# Design review: a nanobody against a Streptococcus protein annotated "Role in replication"

Target sequence: MKAIYKNKEAEVWRIAKDDLNQPSWVSEAFAKNYLYWLDNHLRILIPALYPNWSKDSRNFGYGMYAVGYIGDVIDLTNGKVVSKAKFEKDYRLI

Starting nanobody, numbered sequentially rather than by an antibody scheme: DVQLQASGGGSVQAGGSLRLSCVASQNISDFEAMGWYRQVPGSQRERVALIFETTILYAGSVEGRFTISRDNAKNSIYLQMNNLKPEDSAVYYCRARDRGDYWGQGTQVTVSS

The two are predicted to dock like this:
Amino acid sequence: MKAIYKNKEAEVWRIAKDDLNQPSWVSEAFAKNYLYWLDNHLRILIPALYPNWSKDSRNFGYGMYAVGYIGDVIDLTNGKVVSKAKFEKDYRLI
Amino acid sequence: DVQLQASGGGSVQAGGSLRLSCVASQNISDFEAMGWYRQVPGSQRERVALIFETTILYAGSVEGRFTISRDNAKNSIYLQMNNLKPEDSAVYYCRARDRGDYWGQGTQVTVSS
């Protein structure tokens, strides 16, 4: 889905279980285990956020994971995990 | 010149908890990244938990047990360490990055069985 952030378009997905309308990039990320559900959160591997960051893996690290909760938003365009409250404050769905 | 002061280390039995603090000499909202690293003698420093802008990252070995947080009003980041294991024993360092790269002196954490 699309949103506006700082007057620019962003590709976003609100973290949810059983989202029948999830974007294909989300489905692909789950298939590659870049997104993986744990008991109380979504585990997010760095390649799901930053396709090009890996040149310096020592900073973001082999073996590290981002955390997303239900209602948080993955912003693929800007490489962020955004809380529900901050998304509603700073973004506008289109 | 940025100064980072880490504290809160100590000795605890396995299963216990500790809370580390790192106070910066300037406004922490200016850093693009902050976080915690740890080092066991004879090994390289390893990443434990990072805040990169709005994204929080954890090493797999601490995920679900450790929580990183920040308090801009106190110019501080914290590491809440729960369910500690002997393998968590190390010197813990805080780090901050903007255009520069800054490290605290470290605080010892010792977990006994």

All structures and binding outcomes here are computed predictions, with no experimental measurements behind them.

## Trial 1: R97K

Binder R97, in CDR3, has no consistent contact with the target. For the R97K variant, we'd expect binding on par with the reference, the best design so far. K97 rests against target F60 and binder F52 gains target W53, while binder R47 stops packing against target N59. These changes may offset one another, and the starting design remains the reference.

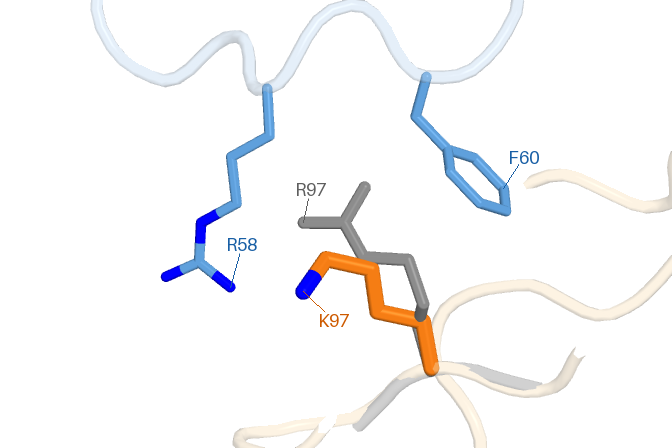
R97K near target R58 and F60, with the old binder overlaid on the new pose (old side chain gray, new orange, target residues blue). Throughout, dashed lines are the polar contacts of just the one model drawn; the text goes by what most predictions agree on, which may be fewer bonds.

## Trial 2: Y58F

Binder Y58, in CDR2, shares a backbone-to-backbone hydrogen bond with target Y65. When Y58F is introduced, predicted binding weakens. The variant has no reliable pose and is dropped. Only a hydroxyl is removed, so the backbone contact does not explain the loss.

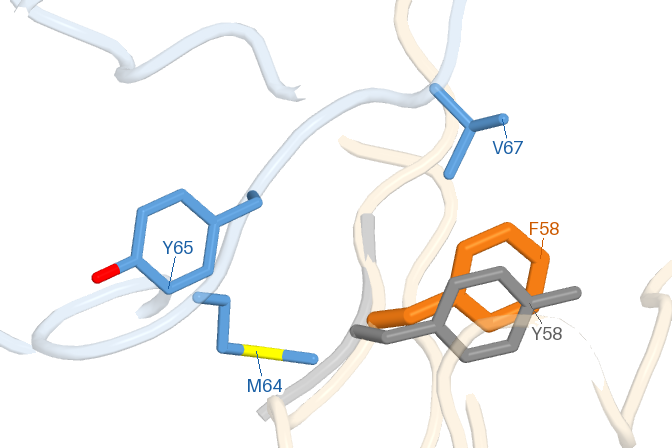
Y58F with target M64, Y65 and V67.

## Trial 3: E53L

Leucine replaces binder E53, an acidic CDR2 residue with no stable target partner. Predicted binding is down against the reference. The complex cannot be modelled with confidence, and the earlier contacts offer no explanation. E53 stays.

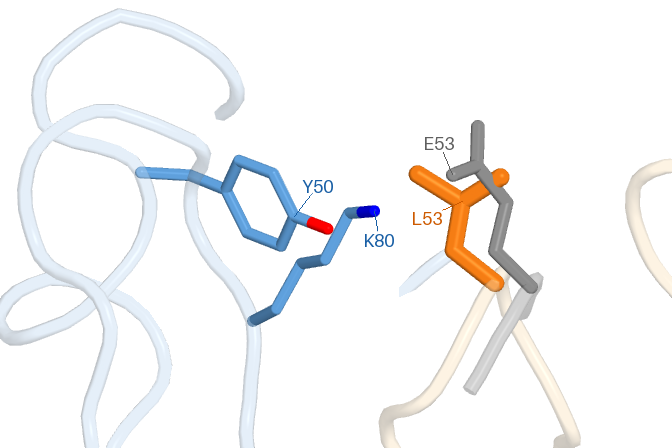
E53L overlaid on the reference pose, near target Y50 and K80.

## Trial 4: Y58T

Small, polar threonine replaces binder Y58, whose backbone pairs with target Y65. We'd expect this variant to bind more weakly than the reference. Its placement is uncertain, and it is set aside. A short polar side chain may be poorly suited to this spot.

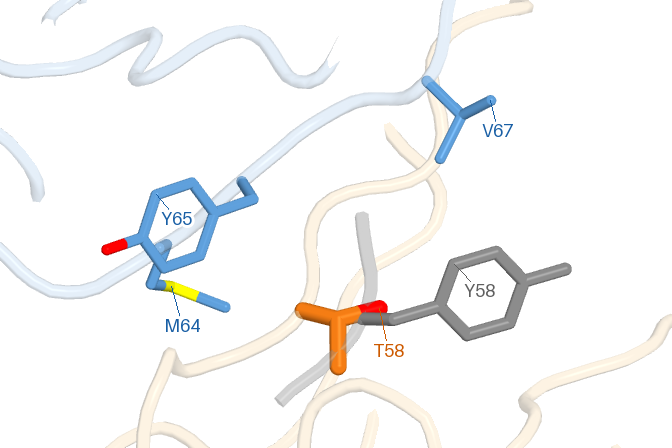
Y58T with target M64, Y65 and V67.

## Trial 5: L57T

Binder L57, in CDR2, lies against target I46, M64, Y65 and A66. With L57T introduced, modelled binding is weakened. No dependable pose emerges, so leucine stays. Threonine probably covers less of this hydrophobic patch while bringing a hydroxyl into it.

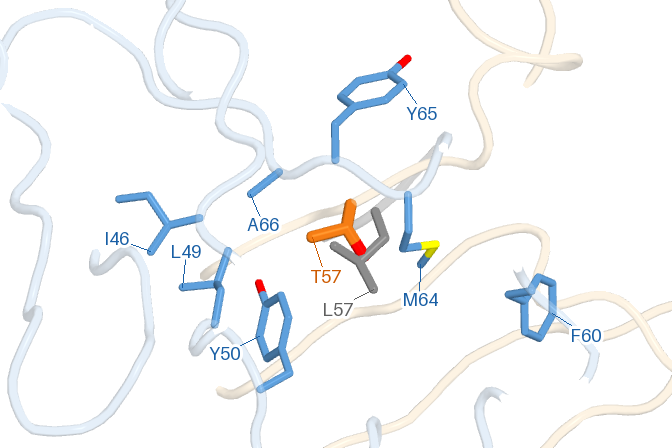
L57T with target residues including I46, M64, Y65 and A66.

## Trial 6: L57R

Long, positively charged arginine takes the place of binder L57 against target I46, M64, Y65 and A66. Computed binding falls relative to the reference. The binding geometry is unresolved, and the mutation is discarded. Burying a charge among nonpolar groups is the likely cost.

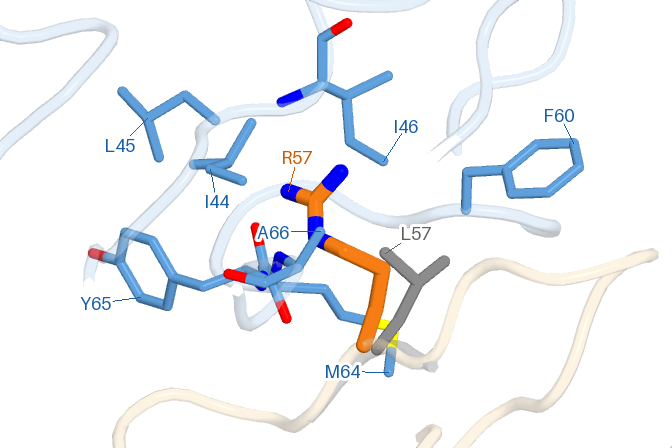
L57R overlaid on the reference pose, near target I46, M64, Y65 and A66.

## Trial 7: L57N

Asparagine puts a neutral amide where binder L57 meets the same target patch. For L57N, we'd expect weaker binding than the reference's. The variant cannot be placed reliably and is not kept. Since asparagine is close to leucine in shape, polarity is the probable problem.

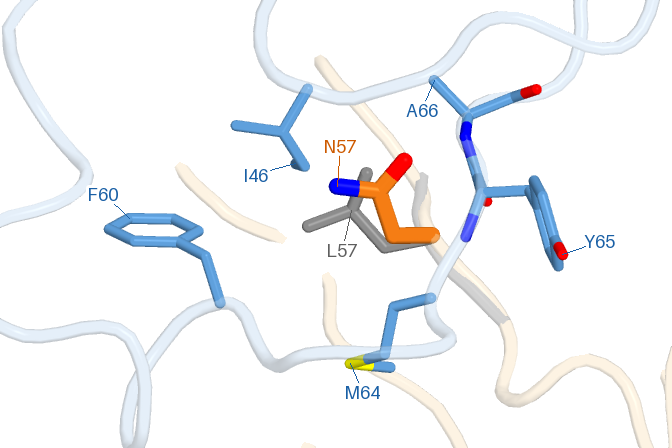
L57N overlaid on the reference pose, near target I46, M64, Y65 and A66.

## Trial 8: Y58V

Valine replaces binder Y58, the backbone partner of target Y65. When Y58V is introduced, predicted binding improves greatly, and the variant becomes the reference.

V58 keeps the backbone bond and adds packing against target V67. Binder I56 now touches V67 too and pairs with its backbone, while binder T55 reaches target V81. Binder R47, F52 and L57 lose packing against target N59, Y50 and I46, respectively.

Valine favors an extended backbone, which may help CDR2 align with the target strand. Similarly shaped threonine gives no such benefit, suggesting that a nonpolar surface also matters.

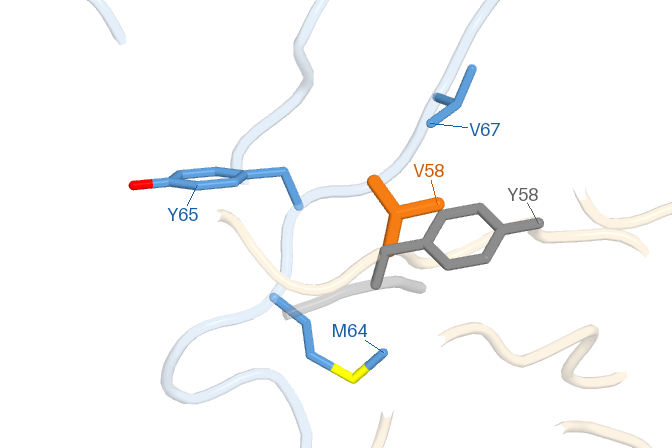
Y58V with target M64, Y65 and V67.

## Trial 9: T55I

In the new reference, binder T55 in CDR2 touches target V81 and hydrogen-bonds to its backbone. For T55I, we'd expect far weaker binding. No trustworthy pose results, and T55 is retained. Isoleucine preserves the branching but lacks the hydroxyl that probably supplies the bond.

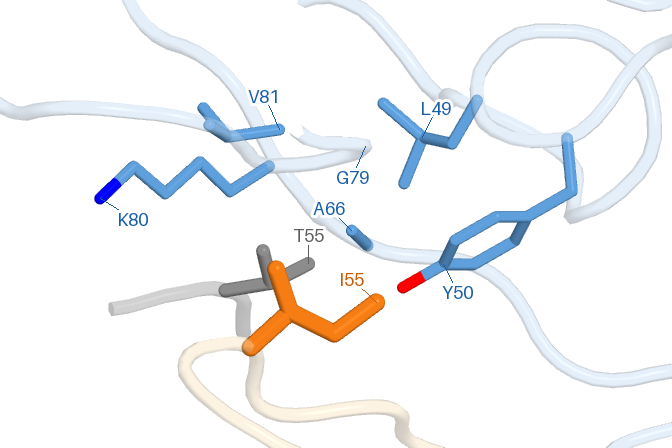
T55I with target residues including G79, K80 and V81.

## Trial 10: T55Y

Tyrosine replaces binder T55 at its hydrogen-bonded contact with target V81. This mutation sharply weakens modelled binding. The pose is uncertain, and the reference stands. Tyrosine has a hydroxyl, but its bulky ring likely holds it too far out to substitute for threonine's.

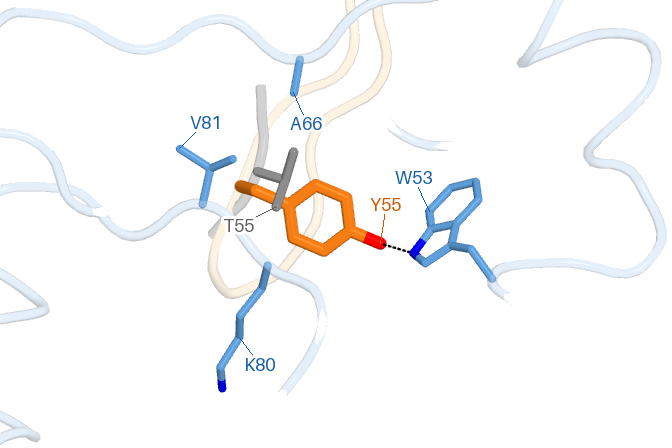
T55Y with target W53, A66, K80 and V81.

## Trial 11: L57W

Binder L57 now contacts target W53, M64 and A66. L57W sends predicted binding far below the reference. The variant lacks a convincing pose and is dropped. Although hydrophobic, tryptophan's fused rings may be too large for the space.

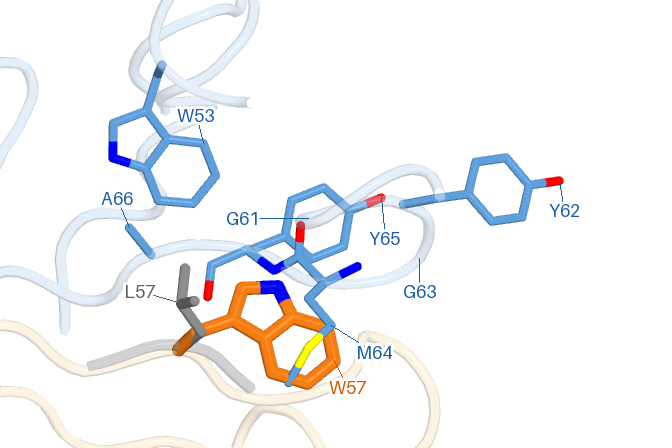
L57W overlaid on the reference pose, near target W53, M64, Y65 and A66.

## Trial 12: F52S

Binder F52, in CDR2, leans on target F60. We'd expect F52S to bind much more weakly than the reference. S52 makes no lasting contact, binder T54 and T55 lose their hydrogen bonds to the backbone of target V81, and T55 also loses its packing there. The ring may therefore help position the neighboring loop, and F52 stays.

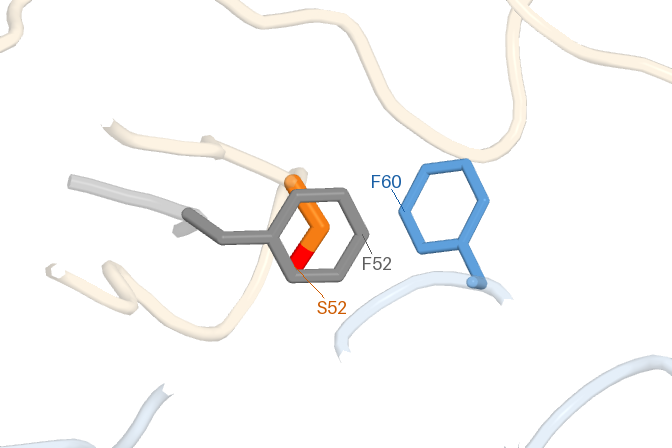
F52S with target F60.

## Trial 13: V58P

Binder V58 pairs with the backbone of target Y65 and touches target V67. When V58P is introduced, computed binding is greatly weakened. No reliable complex emerges, and valine is kept. Proline lacks an amide hydrogen and constrains the backbone, which probably disrupts the strand pairing.

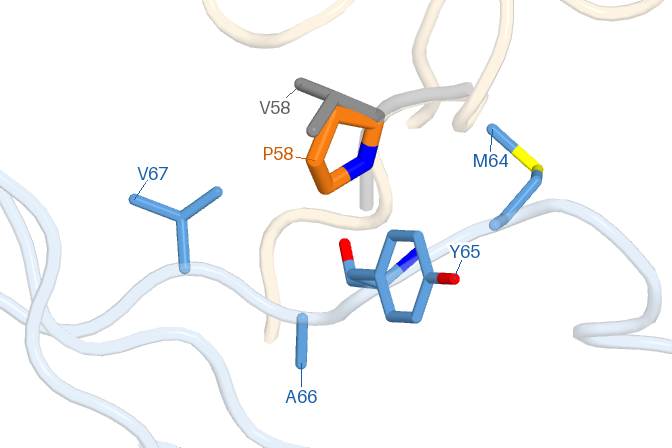
V58P overlaid on the reference pose, near target M64, Y65, A66 and V67.

## Trial 14: L57D

Aspartate brings a negative charge to where binder L57 meets target W53, M64 and A66. Predicted binding is steeply down against the reference. The pose is unresolved, and the variant is discarded. Stripping water from a carboxylate is likely costly on this nonpolar surface.

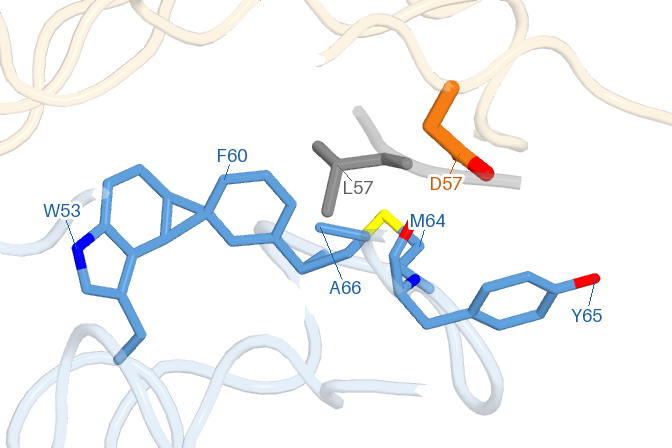
L57D with target W53, F60, M64, Y65 and A66.

## Trial 15: V58W

Tryptophan replaces binder V58 at its contacts with target Y65 and V67. For this variant, we'd expect far weaker binding than the reference's, so valine stays.

W58 keeps the backbone bond but lies against target Y65 instead of V67. Binder T54 and T55 lose their hydrogen bonds to target V81, and T55 bonds to the backbone of target G79. Binder R47 trades a bond to the backbone of target Y62 for packing against target G61, and binder F52 gains target Y50. The large ring appears to shift the interface in ways the new contacts cannot repay.

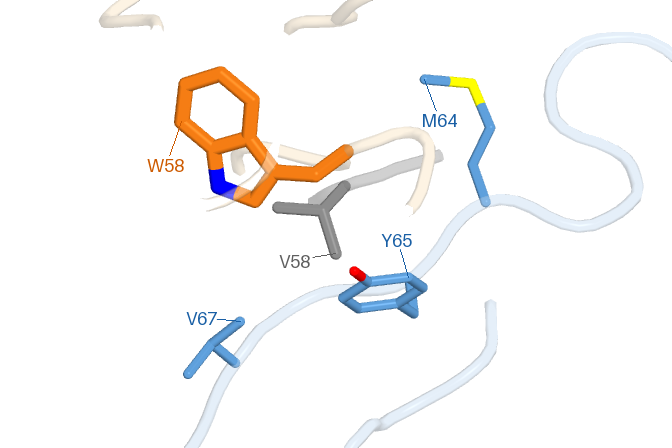
V58W with target M64, Y65 and V67.

## Trial 16: I56R

Binder I56, in CDR2, touches target V67 and pairs with its backbone. When I56R is introduced, predicted binding improves, and the mutation joins Y58V in the reference. R56 keeps the backbone bond, exchanges packing against V67 for target Y69, and forms a salt bridge with target D72. Arginine likely suits this spot because it can lie along an aromatic ring and still reach the acid.

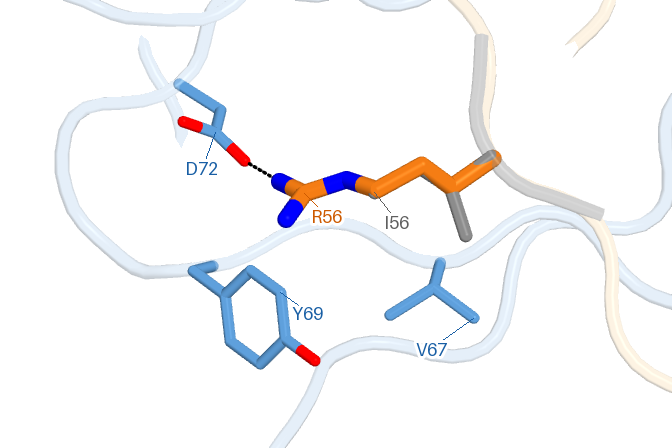
I56R with target V67, Y69 and D72.

## Trial 17: L57F

In this reference, binder L57 contacts target M64 and A66. With L57F, predicted binding is up, and the mutation is carried forward. F57 keeps both contacts and adds target Y50, W53 and Y65. A single ring seems to fill this aromatic pocket better than leucine without tryptophan's bulk, although the tryptophan trial lacks I56R.

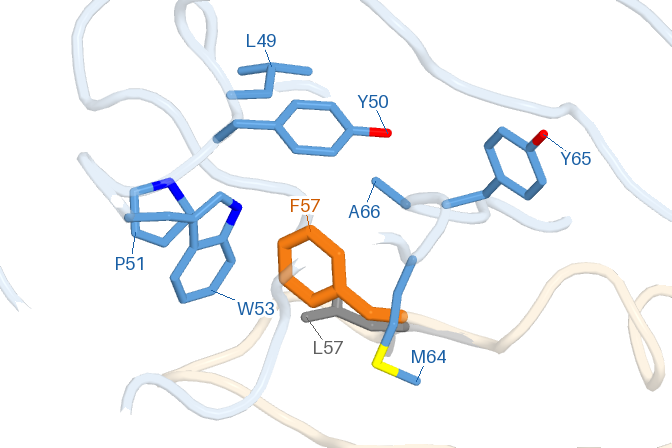
L57F with target residues including Y50, W53, M64, Y65 and A66.

## Y58V+I56R+L57F

The best design overall is Y58V+I56R+L57F. It is predicted to bind far better than the starting nanobody, and its interface is modelled with confidence.

Final sequence: DVQLQASGGGSVQAGGSLRLSCVASQNISDFEAMGWYRQVPGSQRERVALIFETTRFVAGSVEGRFTISRDNAKNSIYLQMNNLKPEDSAVYYCRARDRGDYWGQGTQVTVSS

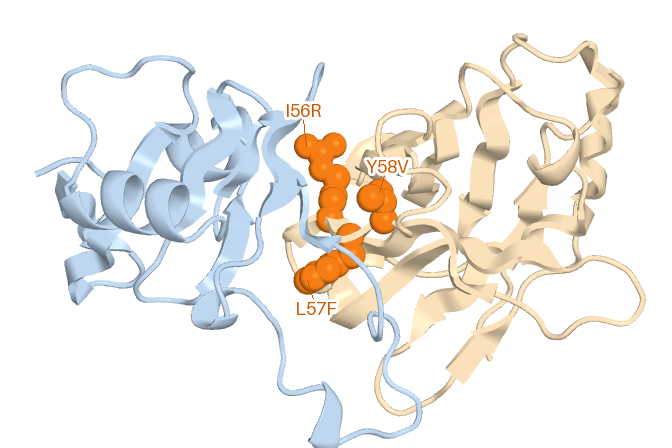
The whole complex, with the target pale blue, the binder pale orange and the Y58V+I56R+L57F side chains as orange spheres.

The predictions favor a binder whose CDR2 runs along the target strand, with binder positions 56 and 58 bonding to the backbones of target V67 and Y65. Among the residues tried, they prefer arginine at 56 to reach target D72, phenylalanine at 57 to fill the hydrophobic pocket, and compact, nonpolar valine at 58. That valine no longer packs against target V67 in the final model, so its value may lie largely in shaping the strand.

Nearby, the models favor keeping threonine at binder 55, which joins binder T54 in bonding to target V81, and the ring of binder F52, which now rests on target P51. Binder A33, R47, L50 and R97 surround target F60, while binder E63 and R97 form salt bridges with target R43 and D56, respectively. Of these supporting positions only 97 is tested, with lysine about neutral in the starting design.

On the binder, the predictions argue against polar or charged residues at 57, tryptophan at 57 or 58, and other aromatics, threonine or proline at 58. They also disfavor isoleucine or tyrosine at 55, serine at 52 and leucine at 53.